Minibinder variants against a bacterial GNAT-family acetyltransferase

The target is an acetyltransferase (GNAT) family protein from bacteria, and the binder is a 73-residue minibinder.

Target sequence: MKARRRVRITWLEMREPGWLRPARGRAPAVRRMREPVPEFARFLYETVGGPWLWYERRGWSDAAWAARLADPGVELWVACRGGSPVGYFELERCAGEVQMVHFGLLPRFIGRGWGGPLLARAVQIAWRGQVRRVWLHTCSLDHPAALANYLARGFRIVREESRTVLLPLPVTPGRSADSPASG
Starting design: DEEARRRVREMPLPELTVLLRAAGRSMPGGLELFMRLDYEDRNRVLERVRELFVREGRLPTDAELRRIIAEVR

Modelled complex:
Amino acid sequence: MKARRRVRITWLEMREPGWLRPARGRAPAVRRMREPVPEFARFLYETVGGPWLWYERRGWSDAAWAARLADPGVELWVACRGGSPVGYFELERCAGEVQMVHFGLLPRFIGRGWGGPLLARAVQIAWRGQVRRVWLHTCSLDHPAALANYLARGFRIVREESRTVLLPLPVTPGRSADSPASG
Amino acid sequence: DEEARRRVREMPLPELTVLLRAAGRSMPGGLELFMRLDYEDRNRVLERVRELFVREGRLPTDAELRRIIAEVR
């Protein structure tokens, strides 16, 4: 069962690594998932994206997750503190551009001041190599501070649009779907 | 090959993305446009690519991929 919902999608970009503005505080340590673990990637997606209605990948099989992680242009980075996963981000590289496909903290770690430093770290990693543009889109269903965090790190808005999307009806409480803007 | 068509018919969309990316030298402009789409539009394009492969046993040409993208947007 799905419902039609109107959302605002905001497209953002950074065209030079020098646009990056630092954040106060230290980022949690990040490590790239080099050995694919589809179950863990699913956990991160569902746990980080759950409150913000990330839906698109919720029906993915382990084979679909494994195929995503095996894509040579795709990087999944896990943020850790004291041995615990606290957040993650996913980068997709193609033709000298990098999309930040997903970015976020596990809900229990929101509000500790780590979102800004983690985003700054993710952007630094995204600029590695021959990169001419880092970009993303976010939607009005995402965390209300997400857009402000992207702007504070130096991203600039390229365009906005309103779109009607089909999302599963929320399961009470806090179940969510993958937003079209977060992909 | 009928086995290849069967595989593609049932292939998860992320795996079909890997297949399309691997063939990217034959459709460089189309692949670049595809990679810039949001996931909803990508999935629509991938279903069109799947339909073509199941019907004709081949991936799209660059022109065909660009046309499919334009029609989905």

Every structure described here is a computed model, and every statement about binding rests on computed interface scores, not on experimental data.

The first variant carries two substitutions in the binder, P12S and R36L. In the starting design, P12 lies in a loop and rests against the target's A64. R36, on helix 3, forms a salt bridge with the target's E97, although the target's R132 and R133 bring like charge close by. The pair is predicted to be deleterious, so the starting design remains the best design so far. The model gives no reliable placement for the variant, so neither new residue has contacts to describe. Leucine cannot pair with E97, which may contribute, but the two substitutions are not separated here.

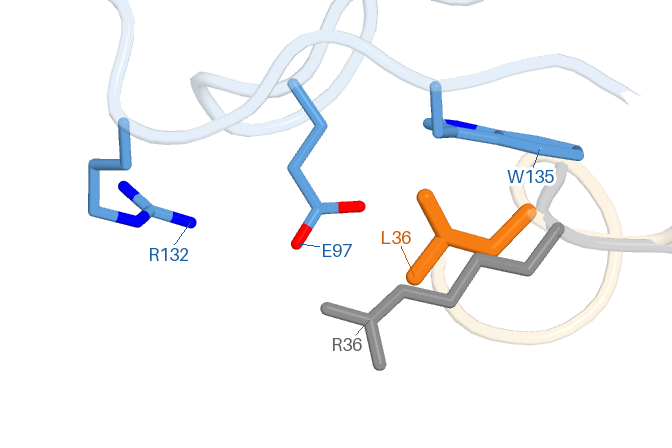
Close-up of R36L with the target's E97, R132 and W135; the old side chain is gray, the new one orange and the target's residues blue. Only one of the repeated predictions is pictured each time, with dashes for its possible hydrogen bonds; only those that persist from model to model count as bonds in the text.

The second variant is P14Y. P14 sits on helix 2 of the binder, where it packs against W60, A64, A67 and R68 of the target. With tyrosine there, the variant scores below the best design so far, which stays unchanged. No dependable pose comes out of the modelling. A likely reason is size: tyrosine is much bulkier than proline, and the space beside the two alanines may not admit it.

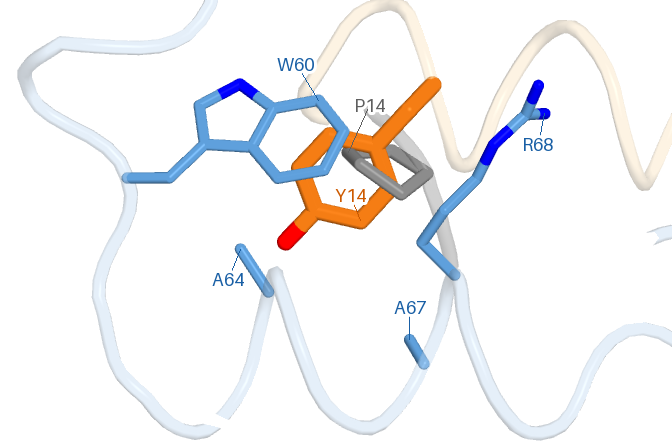
Close-up of P14Y with the target's W60, A64, A67 and R68.

In the third variant, E32Y is combined with E40H. E32, on helix 3, makes a salt bridge with the target's R132, and E40, on helix 4, makes one with the target's R163. Together the substitutions are predicted to be neutral, and the best design so far is kept. Y32 now hydrogen-bonds to the target's E97, while H40 has only marginal contact with R163. Nearby, the binder's Y39 loses its hydrogen bond to R57 and its packing on V101. One new polar contact may roughly offset these losses, though the contacts do not settle it.

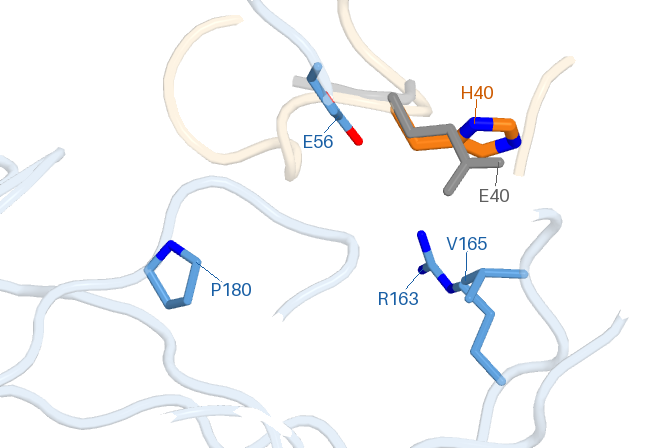
Close-up of E40H with the target's E56, R163, V165 and P180.

The next variant is E15D, a substitution on helix 2 that keeps the negative charge and shortens the side chain. E15 has little contact with the target, just a slight touch on A67. Even so, the change is predicted to destabilize the complex, and it is not carried forward. The variant has no trustworthy pose, and the few contacts of E15 do not explain the result.

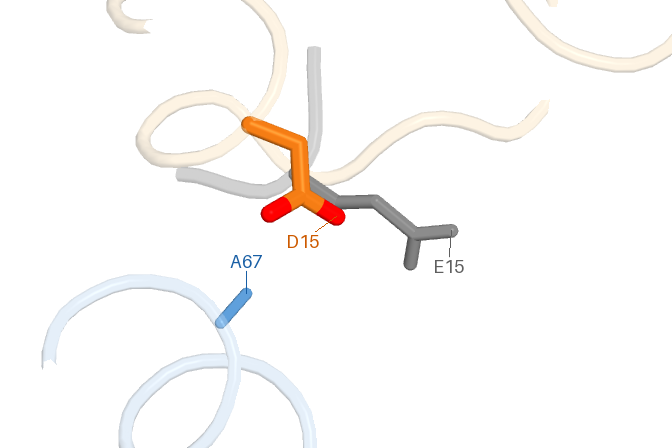
Close-up of E15D with the target's A67.

The variant E15W/R21N changes two positions on helix 2. E15 again offers only its slight touch on A67. R21 does far more: it packs on the target's D71, forms a salt bridge with it, and hydrogen-bonds to the backbone of R93. Predicted affinity decreases, and the best design so far stands. The binding mode is not resolved with confidence. Asparagine has no charge with which to hold D71, a plausible part of the problem, but tryptophan arrives at the same time and the effects cannot be divided.

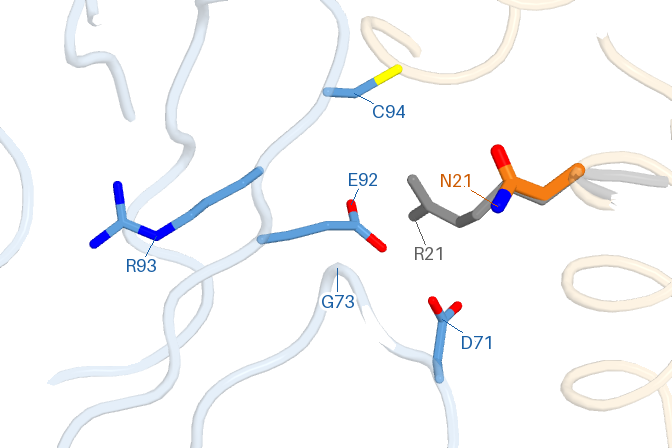
Close-up of R21N, laid onto the earlier design's pose, with the target's D71, G73, E92, R93 and C94.

R42Y is a single substitution on helix 4. R42 makes a salt bridge with the target's E92 while sitting near the like charge of the target's R68. The variant scores below the best design so far and is dropped. It has no well-defined pose. Tyrosine relieves the crowding of positive charge near R68, but it also gives up the charge that pairs with E92, and that loss probably matters more.

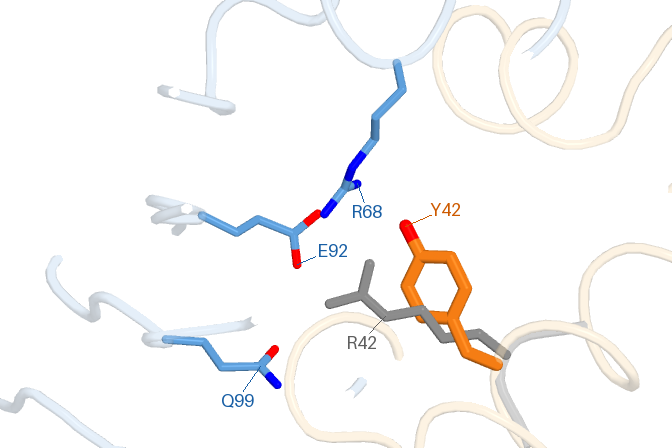
Close-up of R42Y, laid onto the earlier design's pose, with the target's R68, E92 and Q99.

R36V returns to helix 3, this time with no other change. As before, R36 pairs with the target's E97 and lies near R132 and R133. The substitution is predicted to be deleterious, leaving the best design so far as it was. Again the model cannot place the variant confidently. Valine is uncharged and short, so the salt bridge with E97 cannot form, and removing the like charge near the two arginines does not appear to compensate.

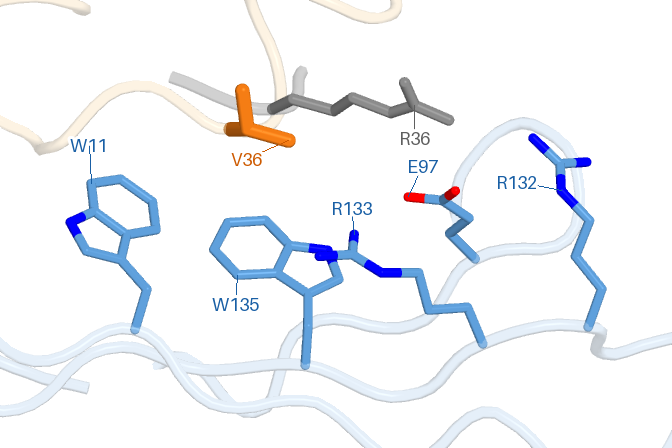
Close-up of R36V with the target's W11, E97, R132, R133 and W135.

R42Q puts a polar, uncharged side chain at the helix 4 position that faces the target's E92 and R68. Relative to the best design so far, it is predicted to destabilize the complex, and R42 is retained. No pose can be relied on here either. Glutamine can still hydrogen-bond, so the likely shortfall is the missing positive charge opposite E92, which tyrosine lacked as well.

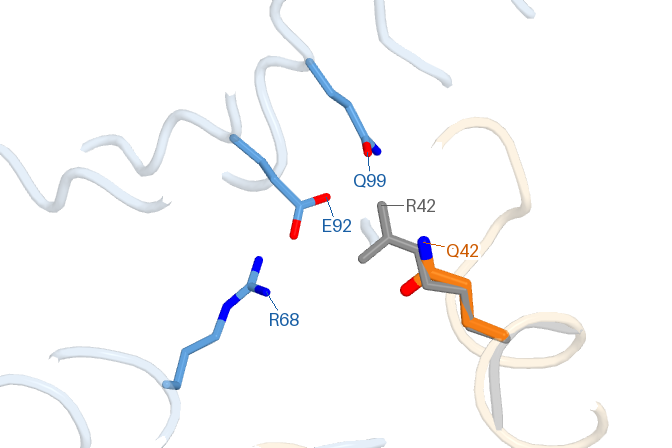
Close-up of R42Q, laid onto the earlier design's pose, with the target's R68, E92 and Q99.

The variant D38N/R42Y alters a loop residue and a helix 4 residue. D38 packs on the target's H137 and forms a salt bridge with R163; R42 has its salt bridge with E92. Predicted affinity decreases, and neither change is kept. The predicted complex is too uncertain to yield contacts. R42Y already scored below on its own, so this result says little about D38N, even though asparagine would lack the charge that pairs with R163.

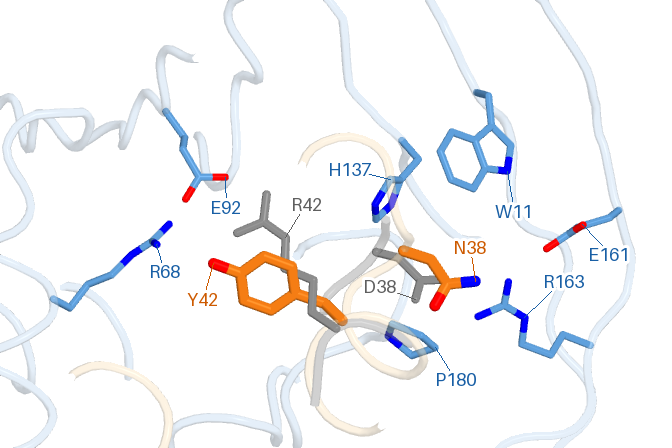
Close-up of R42Y and D38N, laid onto the earlier design's pose, with the target's W11, R68, E92, H137, E161, R163 and P180.

Y39E replaces an aromatic residue on helix 4 with an acid. Y39 packs on the target's E56 and V101 and hydrogen-bonds to R57 and R68. The variant scores far above the starting design and becomes the best design so far. E39 forms a salt bridge with R57 and packs on both R57 and E56, despite E56 carrying like charge. Around it, P12 gains contact with A63 and the backbone of E40 hydrogen-bonds to E56, while D38 comes near E56's like charge, R21 loses its packing on D71 and E32 its salt bridge with R132. Charge pairing with R57 is the most likely source of the gain.

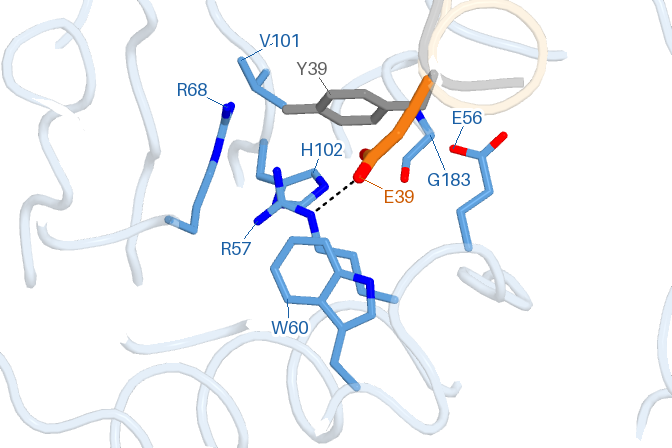
Close-up of Y39E with the target's E56, R57, W60, R68, V101, H102 and G183.

M35F/E40A is built on the design carrying E39. M35, on helix 3, packs on the target's E92 and C94. E40, on helix 4, now hydrogen-bonds to the target's Y55 and, through its backbone, to E56, whose like charge is close. The pair is predicted to be strongly beneficial, and both substitutions are carried forward. F35 packs on the same two residues as M35 did, and A40 only grazes E56. Elsewhere, R21 packs on P72 and pairs with E92, E32 packs on A95, and D38 and E39 no longer crowd E56. Less negative charge near E56 may help, as may the aromatic ring at 35, but their shares are unknown.

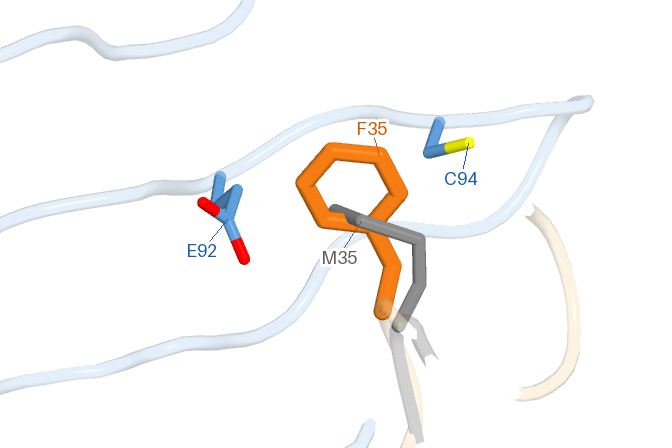
Close-up of M35F with the target's E92 and C94.

P14M is tried on this updated design. P14 still packs on W60, A64, A67 and R68 of the target. The variant scores far below the best design so far, which keeps its proline. No firm pose emerges. Methionine is nonpolar, so polarity is not the obvious fault; like tyrosine, it is larger than proline, and the snug site may have no room for it.

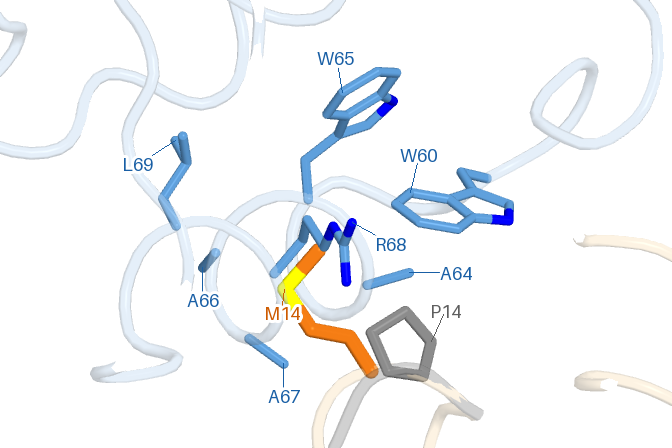
Close-up of P14M, laid onto the earlier design's pose, with the target's W60, A64, W65, A66, A67, R68 and L69.

R42K exchanges one positively charged residue for another on helix 4. R42 has its salt bridge with the target's E92 and its like-charged neighbor R68. Predicted affinity increases, and K42 joins the best design so far. K42 keeps the salt bridge with E92, adds a hydrogen bond to Q99 and is no longer close to R68. Retaining the charge while easing that repulsion plausibly accounts for the improvement. R21 also shifts, gaining contact with G73 and losing its salt bridge with E92, and R73 comes near the like charge of R159.

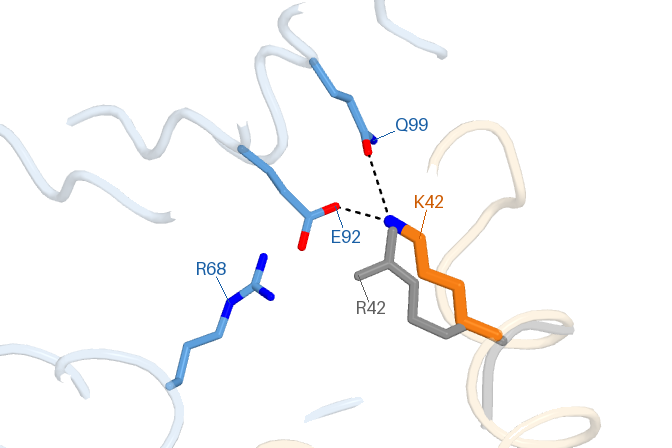
Close-up of R42K with the target's R68, E92 and Q99.

P14R places a long, positively charged side chain at the helix 2 site formed by the target's W60, A64, A67 and R68. It is predicted to destabilize the complex severely, and P14 stays. The variant cannot be positioned with confidence. Arginine is larger than proline and would also bring positive charge toward R68, so both size and charge could count against it.

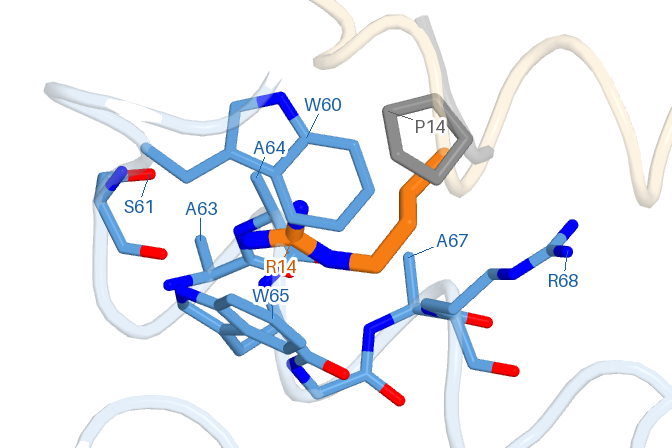
Close-up of P14R, laid onto the earlier design's pose, with the target's W60, S61, A63, A64, W65, A66, A67 and R68.

E15D/R21L combines two helix 2 substitutions. E15 barely meets A67, whereas R21 forms a salt bridge with the target's D71, packs on P72 and G73, and hydrogen-bonds to the backbone of R93. The variant scores far below the best design so far, which is left unchanged. Its pose is not reliable. Leucine can neither pair with D71 nor make that hydrogen bond, a probable cost, but E15D was already unfavorable alone, so the blame cannot be assigned to R21L only.

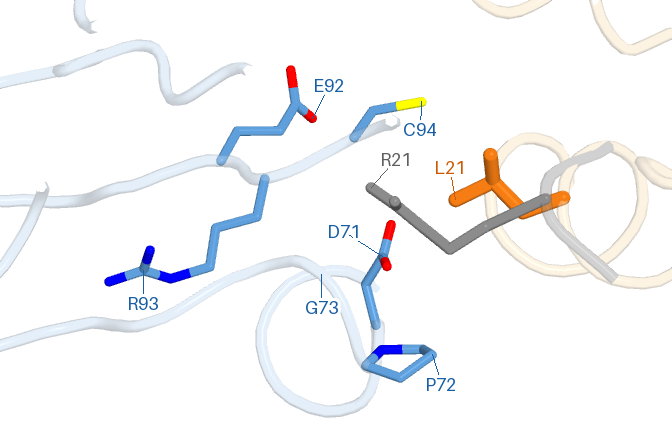
Close-up of R21L, laid onto the earlier design's pose, with the target's D71, P72, G73, E92, R93 and C94.

The best design overall carries Y39E, M35F, E40A and R42K. It scores far above the starting design, and its predicted interface is confident.

Final design: DEEARRRVREMPLPELTVLLRAAGRSMPGGLELFFRLDEADKNRVLERVRELFVREGRLPTDAELRRIIAEVR

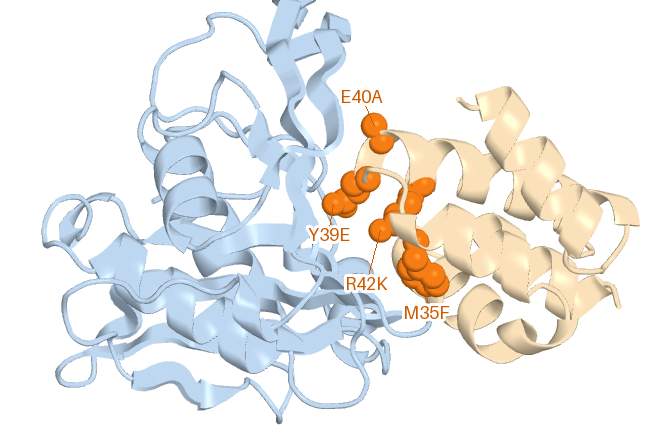
The whole final complex, with the target pale blue, the binder pale orange and the side chains that differ from the start shown as orange spheres.

What the predictions favor on this target is a binder that matches its scattered charges and fits closely against its small nonpolar patch. At position 14 they favor compact proline beside W60, A64, A67 and R68; tyrosine, methionine and arginine, all larger, score below it. At 36 they favor a positive charge facing E97, since valine alone is unfavorable and leucine, tested with P12S, agrees. At 42 a positive charge facing E92 is again preferred, with lysine above arginine and the uncharged tyrosine and glutamine below. At 39 an acid that pairs with R57 scores far above tyrosine.

Other lessons are less certain. Arginine at 21 has good contacts with D71 and the backbone of R93, but both of its replacements came with changes at 15. Glutamate at 15 is worth keeping, for reasons the contacts do not show. Phenylalanine at 35, against E92 and C94, and alanine at 40, near E56, are favored as a pair. Aspartate at 38 contacts W11, H137 and R163, yet its own contribution is untested. The main things to avoid are bulk at 14, loss of positive charge at 36 or 42, and surplus negative charge crowding E56.